# Substitutions in a minibinder against a DUF523 domain-containing protein

The target is a DUF523 domain-containing protein: MNILVSACLLGLNCRYSGDGKYIKELEELKGKVHLIPVCPEQLGGLPTPRNPVELKLGKAFDKEGRDCTEQFCKGAEEVCKLAEYFECTAAILKANSPSCGYGQIYDGSFQGKLIQGNGMTAEILAKRGVKIFSEKNLEELKVCIDEES

The starting binder: GKHLKEIDHEFFNEFVDFLKEKLGLKDDDKFYALKRDLNDFSGIIGLNDEYANEFFEKLEEALGDEYEDAAEEFFKEKGYYDEYKEAFEKYKAQ

Folding the sequences together gives this model.
């Protein structure tokens, strides 16, 4: 079973701030599944570090008002290529991210306000039938893995 | 509840805004990053020493030791003083 994972959750320093978000609980999946690391924003050509981005009206703007929508779309397309190549049926995506968030994202005001919505990569993957998890609900993923074994 | 794990993102937004007012912080990129980092703790089940360590590490990275008195005041006012103090003392003992 091949699962996409936001690379920062494995400790890769690819977040906008230039750090990672290592999630120790992911170590429990080693040997049970194959984790395919992705960073959609880097795959779309954005640097690390970079200005933070929030989505507004279907577009991605950084905190200085620069339009990053093209890079976000490109990154989502590259992730979809990997999902297809590795036949990924699930993804573990960083919560609240403008690329990877599922169910909640920041509202485009840069004020820390969360609204209902999906990041651009998470949205496309979900529409293709990929089941989306995050670092916040790994227990649900473990149940899913056990049911397929 | 006794655990930070069930505190939502609005609680952490209030916390960071409280720190901003108490410490006279600028509304800059460091402040934005702190607010986003602390929102990552909302909704997390099973908060443990590693999550508590990360919480305090983010505060120290952004604010040095200046947060300590204001944070204690905030958690006391919110009814989480014992939980906060226990976690903070564990962190400082490392």
């Amino acid at each position: 079973m091949n699962i996409l994972v936001s690379a920062c959750l494995l400790g890769l320093n690819c977040r906008y701030s230039g750090d990672g978000k290592y999630i120790k609980e992911l170590e429990e999946l080693k040997g049970k599944v194959h984790l395919i690391p992705v960073c959609p924003e880097q795959l779309g050509g954005l640097p690390t570090p970079r200005n933070p981005v929030e989505l507004k009206l279907g577009k991605a703007f950084d905190k200085e008002g620069r339009d990053c929508t093209e890079q976000f779309c490109k990154g989502a397309e590259e992730v979809c290529k990997l999902a297809e190549y590795f036949e990924c049926t699930a993804a573990i995506l960083k919560a609240n991210s403008p690329s990877c968030g599922y169910g909640q994202i920041y509202d485009g005001s840069f004020q820390g306000k969360l609204i209902q919505g999906n990041g651009m990569t998470a949205e496309i993957l979900a529409k293709r039938g990929v089941k989306i998890f995050s670092e916040k609900n790994l227990e649900e993923l473990k149940v899913c893995i056990d049911e397929e074994s | 509840g006794k655990h930070l794990k069930e505190i939502d993102h609005e609680f952490f937004n209030e916390f960071v805004d409280f720190l901003k007012e108490k410490l006279g912080l600028k509304d800059d990129d460091k402040f934005y990053a702190l607010k986003r980092d602390l929102n990552d703790f909302s909704g997390i089940i099973g908060l443990n020493d590693e999550y508590a360590n990360e919480f305090f590490e983010k505060l120290e990275e952004a604010l040095g030791d200046e947060y300590e008195d204001a944070a204690e005041e905030f958690f006391k006012e919110k009814g989480y003083y014992d939980e906060y103090k226990e976690a903070f003392e564990k962190y400082k003992a490392q």

All structures and outcomes here are computed predictions, untested by experiment.

## Mutant 1

If the binder takes on glutamate in place of Asp28 and alanine in place of Ser42, its engagement with the target will likely be greatly enhanced. Position 28, in helix 2, makes no lasting contact either way. In the following loop, Ala42 gives up serine's side-chain hydrogen bond to target Lys136 but keeps the backbone one. The contacts do not explain the gain. This mutant becomes the parent, the design on which further substitutions are made.

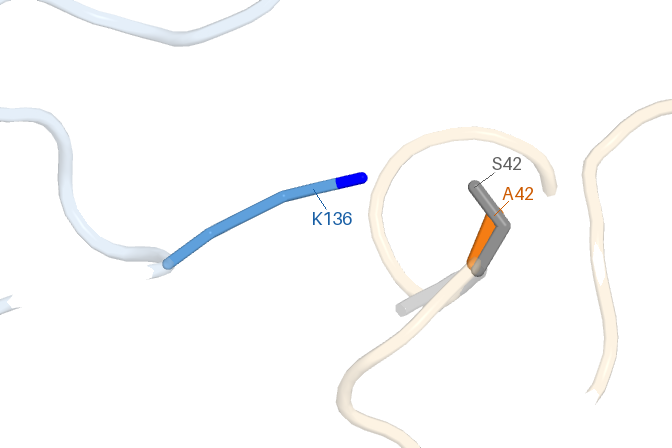
Alanine (orange) in place of Ser42 (gray), with target Lys136 (blue). Only one of the repeated predictions is pictured each time, with dashes for its possible hydrogen bonds; the description keeps to bonds found in a majority of the models.

## Mutant 2

With proline in place of Lys35 and glutamine in place of Ile44, engagement likely fades sharply. In the parent, Lys35 hydrogen-bonds to the backbone of target Gln111, and loop residue Ile44 rests against target Lys136. The mutant cannot be placed reliably. Proline may distort helix 2, and glutamine may pack less well than isoleucine. The parent stays.

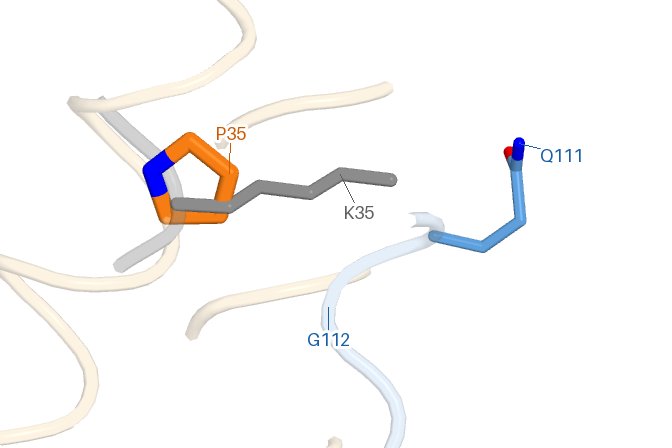
Proline in place of Lys35, with target Gln111 and Gly112.

## Mutant 3

The mutant with phenylalanine in place of Ala42 and glutamate in place of Tyr51 is classed as lowering predicted affinity. Phe42 loses the backbone hydrogen bond to target Lys136, perhaps because its bulk shifts the loop. In helix 3, Tyr51 grazes target Glu25, whereas Glu51, possibly repelled, holds no contact. Neither substitution is kept.

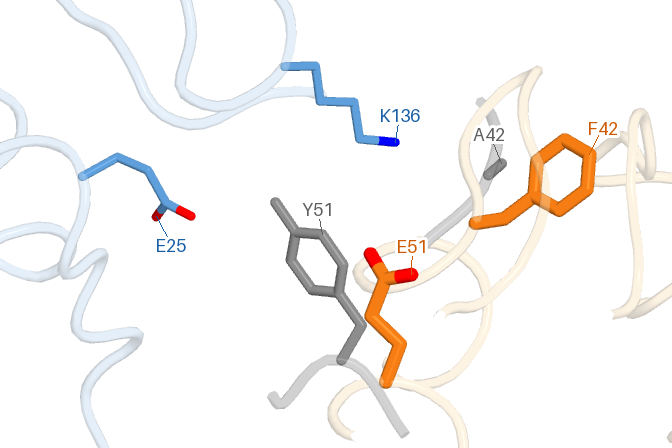
Phenylalanine in place of Ala42 and glutamate in place of Tyr51, with target Glu25 and Lys136.

## Mutant 4

With glutamate in place of both Arg36 and Lys58, predicted affinity decreases steeply. Glu36, in helix 2, still lies against target Tyr16 and Tyr106, even adding a hydrogen bond to the former. Position 58, in helix 3, switches its salt bridge from target Asp19 to target Lys21, which gains binder Asp37 as a partner but loses binder Glu54. The charge reversals may leave this face too acidic despite the new bonds. The parent stands.

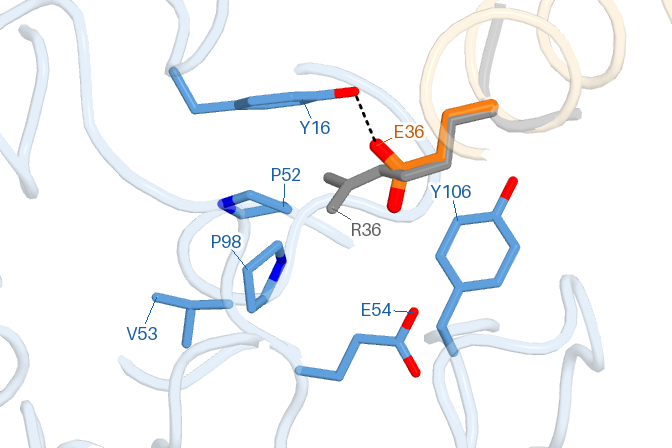
Glutamate in place of Arg36, with target Tyr16, Glu54 and Tyr106.

## Mutant 5

Serine in place of Asp40 and aspartate in place of binder Glu54: likely a far poorer binder than the parent. Asp40, in helix 2, forms salt bridges with target Arg15, Lys21 and Lys94, which neutral serine cannot replace. Asp54 keeps helix 3's bridge to target Lys21, so the missing charge at position 40 is the likelier cause. Both are dropped.

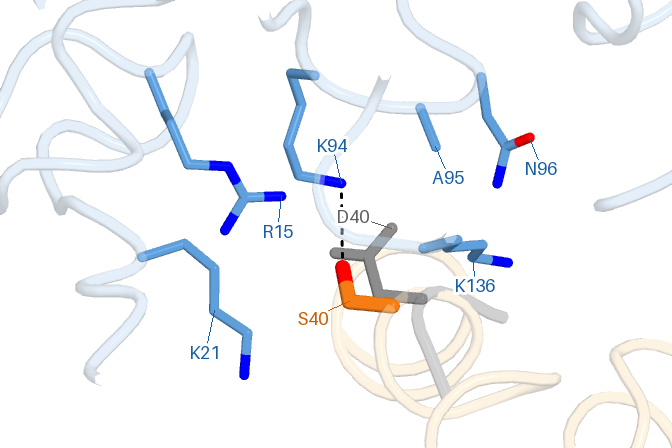
Serine in place of Asp40, with target Arg15, Lys21 and Lys94.

## Mutant 6

With methionine in place of Asp40 and glutamate in place of Ile44, the binder loses much of its predicted affinity. No dependable binding arrangement emerges. Methionine has no charge to offer the target's basic cluster, and glutamate removes a hydrophobic contact with target Lys136; either could be responsible. The parent remains.

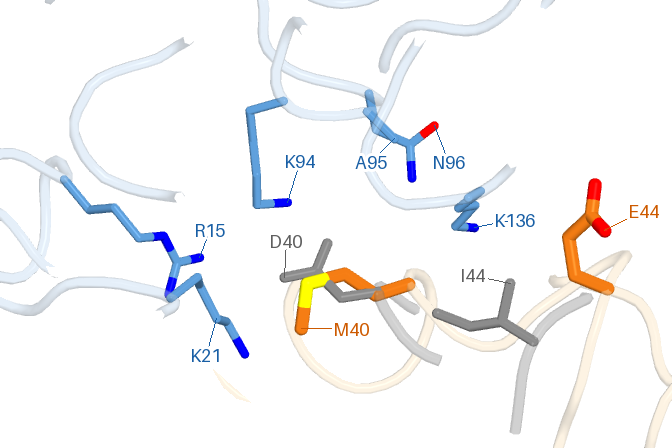
Methionine in place of Asp40 and glutamate in place of Ile44, with target Arg15, Lys94 and Lys136.

## Mutant 7

If the binder takes on glutamate in place of Lys35, glutamine in place of Arg36, and asparagine in place of both Asp40 and Glu50, its engagement will likely be severely impaired. Its placement becomes uncertain. Asn50 should ease repulsion from target Glu25, but any benefit seems outweighed by changes in helix 2, where Asn40 mimics aspartate's shape without its charge. None is kept.

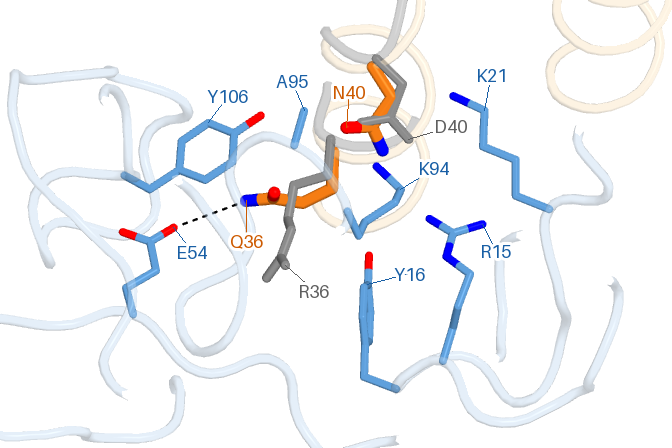
Asparagine in place of Asp40 and glutamine in place of Arg36, with target Arg15, Tyr16, Lys94 and Tyr106.

## Mutant 8

With phenylalanine in place of Asn39 and leucine in place of binder Glu54, engagement likely fades badly. The parent's Asn39, in helix 2, hydrogen-bonds to target Tyr106, and its Glu54 pairs with target Lys21. These hydrophobic replacements can make neither bond, which may be why no convincing complex is predicted. The parent stays.

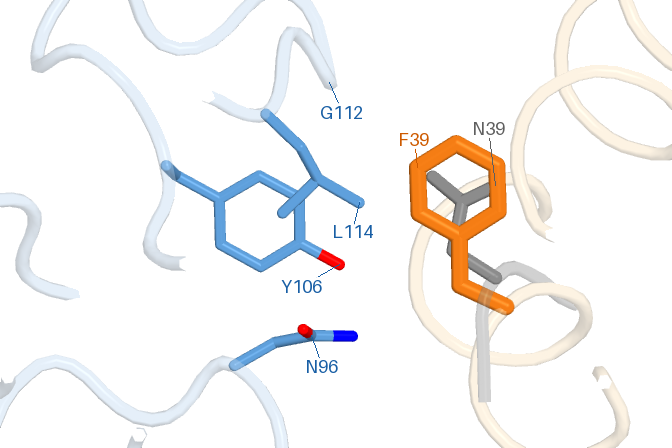
Phenylalanine in place of Asn39, with target Tyr106 and Leu114.

## Mutant 9

The mutant with aspartate in place of Glu6, methionine in place of Lys30, histidine in place of Ala33 and phenylalanine in place of Lys85 is classed as enhancing predicted affinity. Only position 33, in helix 2, reaches the target: alanine brushes target Tyr16, and histidine also brushes target Pro52.

Elsewhere, binder Tyr32 gains contact with target Gln111, binder Tyr51 meets target Ile23, and binder Asn48 hydrogen-bonds to target Glu25, while binder Asp37 loses its bridge to target Arg15. The binder may be settling differently, but no single substitution can be credited. All four enter the new parent.

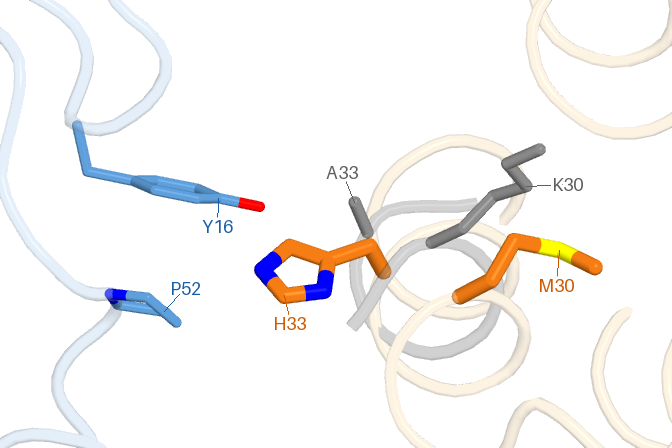
Histidine in place of Ala33 and methionine in place of Lys30, with target Tyr16 and Pro52.

## Mutant 10

With lysine in place of Asp40 and glutamine in place of Asn48, predicted affinity decreases drastically. The binder finds no reliable position. Lys40 would probably repel target Arg15 and Lys94, aspartate's partners, while the longer Gln48 may disturb the loop's hydrogen bond to target Glu25. The parent is retained.

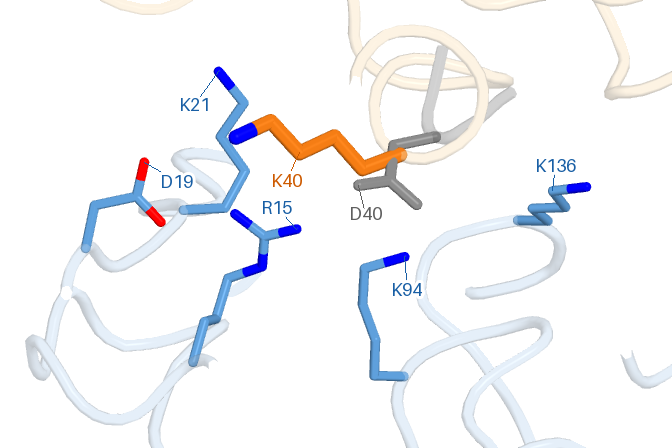
Lysine in place of Asp40, with target Arg15, Lys21 and Lys94.

## Mutant 11

Lysine in place of Glu10 and leucine in place of Phe41: likely a better binder than the parent. Position 10, in helix 1, has no persistent contact in either form. At the end of helix 2, Phe41 leans on target Lys21, whereas the smaller leucine only skims target Lys21 and Lys136. These contacts offer no clear reason for the improvement. Both substitutions carry forward.

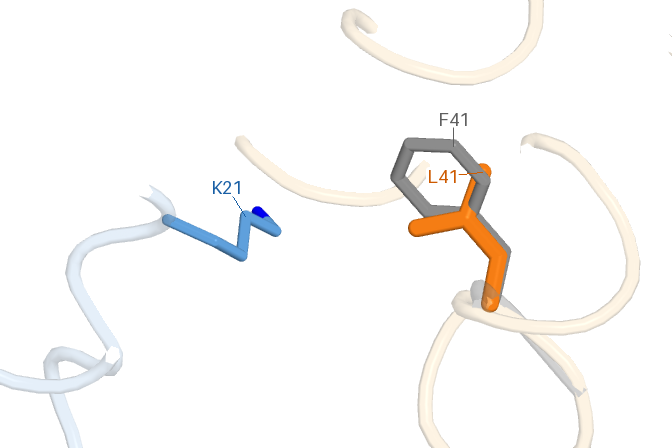
Leucine in place of Phe41, with target Lys21.

## Mutant 12

With glycine in place of Asp29 and tryptophan in place of Ile44, the binder loses a great deal of predicted affinity. Gly29 forfeits a salt bridge to target Lys63 and may loosen helix 2, where binder Tyr32 parts from target Lys63 and Gln111. Trp44 still meets target Lys136, though its bulk could contribute. The parent stands.

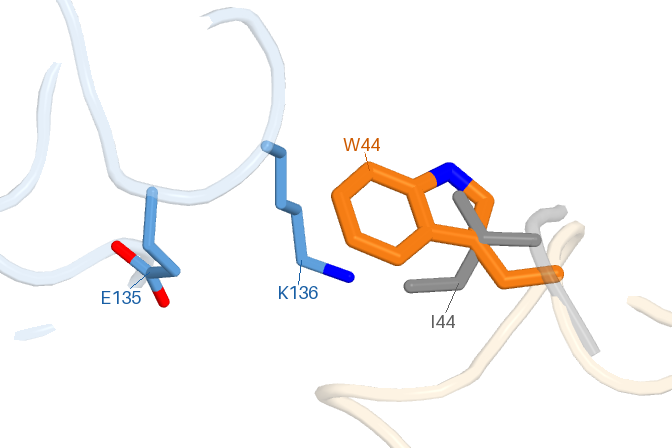
Tryptophan in place of Ile44, with target Glu135 and Lys136 and the parent overlaid on the new pose.

## Mutant 13

If the binder takes on tyrosine in place of Asn39 and phenylalanine in place of Tyr51, its engagement will likely be heavily impaired. Tyr39 trades the hydrogen bond to target Tyr106 for packing and bonds to the backbone of target Gly112, which binder Asn13 releases. Phe51 still touches target Ile23 but loses the hydrogen bonds to target Glu25 and the backbone of target Lys24, suggesting that tyrosine's hydroxyl matters. Neither is kept.

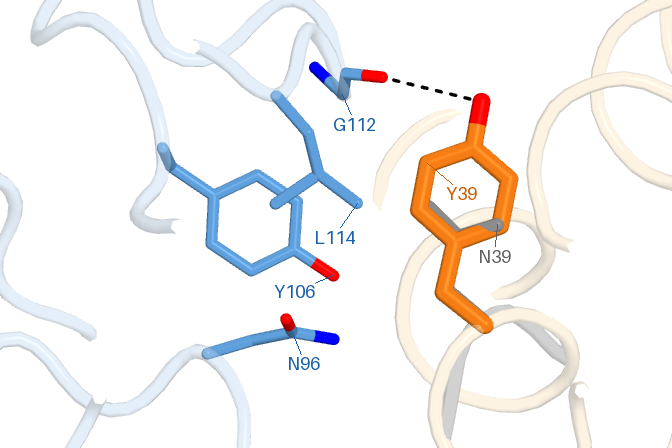
Tyrosine in place of Asn39, with target Tyr106, Gly112 and Leu114.

## Mutant 14

With histidine in place of Tyr32 and serine in place of Glu50, engagement likely fades steeply. Tyr32 nestles among target Pro52, Lys63, Phe110, Gln111 and Gly112 and hydrogen-bonds to target Glu54. The smaller histidine reaches only target Gln111 and the backbone of target Phe110. Helix 3's Glu50 merely grazes target Lys24, so losing the tyrosine probably matters more. The parent remains.

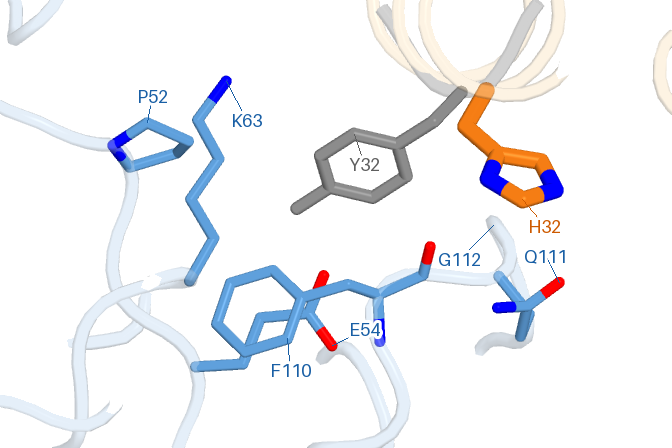
Histidine in place of Tyr32, with target Pro52, Glu54, Lys63 and Phe110.

## Mutant 15

The mutant with phenylalanine in place of His3 and aspartate in place of Leu47 is classed as lowering predicted affinity. Both lie in loops, and only Leu47 has even a faint contact, with target Glu25. Aspartate loses it, perhaps through repulsion. Binder Tyr51 also loses its bond to target Lys24, and binder Arg36 its bridge to target Glu54. Both substitutions are dropped.

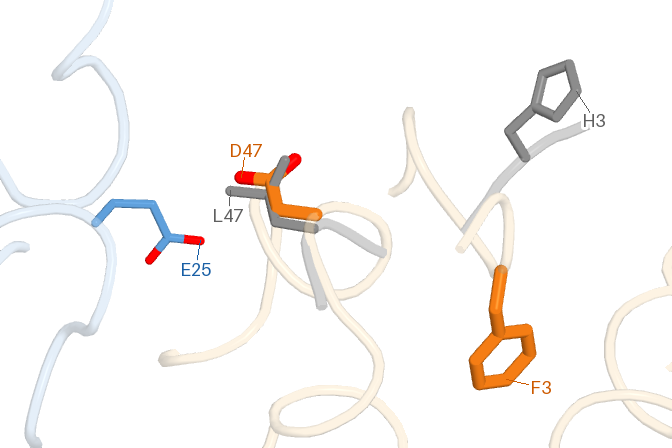
Aspartate in place of Leu47 and phenylalanine in place of His3, with target Glu25.

## Mutant 16

With tryptophan in place of Asp29, tyrosine in place of both Asp40 and Ile44, and lysine in place of Asn48, the binder loses much of its predicted affinity. No trustworthy complex results. Removing the acids that pair with target Lys63, Arg15 and Lys94 is a plausible cause, as is the added bulk. The parent stays.

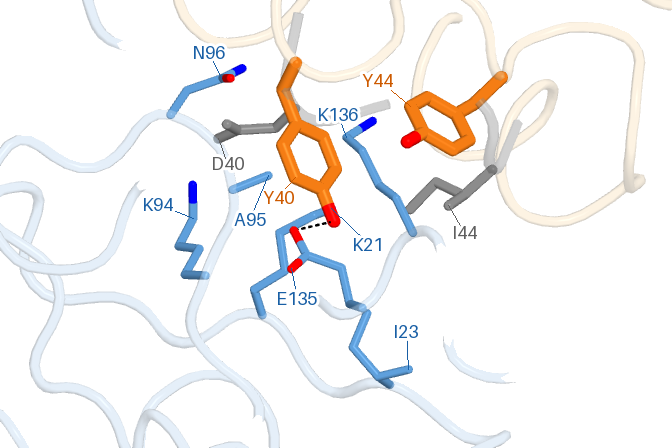
Tyrosine in place of both Asp40 and Ile44, with target Lys21, Lys94 and Lys136.

## What this target wants from a binder

The best design is mutant 11, predicted to bind far better than the start. It carries Asp6, Lys10, Glu28, Met30, His33, Leu41, Ala42 and Phe85.

Its sequence: GKHLKDIDHKFFNEFVDFLKEKLGLKDEDMFYHLKRDLNDLAGIIGLNDEYANEFFEKLEEALGDEYEDAAEEFFKEKGYYDEYFEAFEKYKAQ

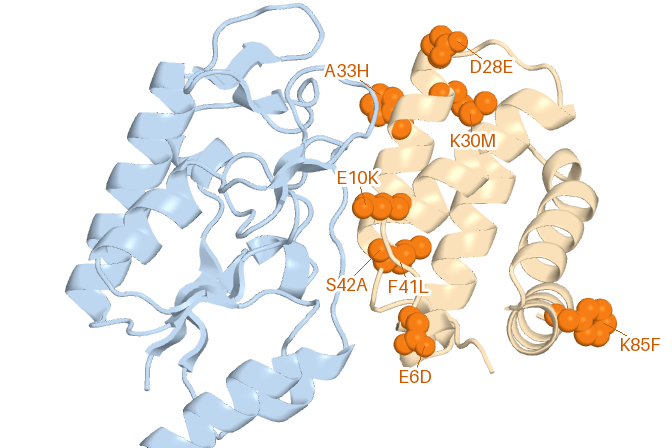
The final complex, with the target pale blue, the binder pale orange and the substituted side chains as orange spheres.

The predictions favor an interface built around helix 2. They point most consistently to an acid at binder position 40, facing target Arg15 and Lys94. They also favor an acid at 29 for target Lys63, tyrosine at 32 for broad packing, arginine at 36 against target Tyr16, Tyr106 and Glu54, and a small polar residue at 39 for target Tyr106. In the final model, binder His33 also hydrogen-bonds to target Tyr16.

Beyond that helix, the favored binder has a small residue at 42 and a compact hydrophobic one at 44, both beside target Lys136. Its Asn48 and Tyr51 hydrogen-bond to target Glu25, while its Glu54 and Lys58 complement target Lys21 and Asp19. Its His9 and Asn13, never varied, bond to target Gln104 and Gly112.

The predictions argue against removing or reversing the paired charges, putting proline in helix 2, adding aromatic bulk at 39, 42 or 44, and placing more acids near target Glu25. Because every mutant combines substitutions, each single-position preference remains an inference.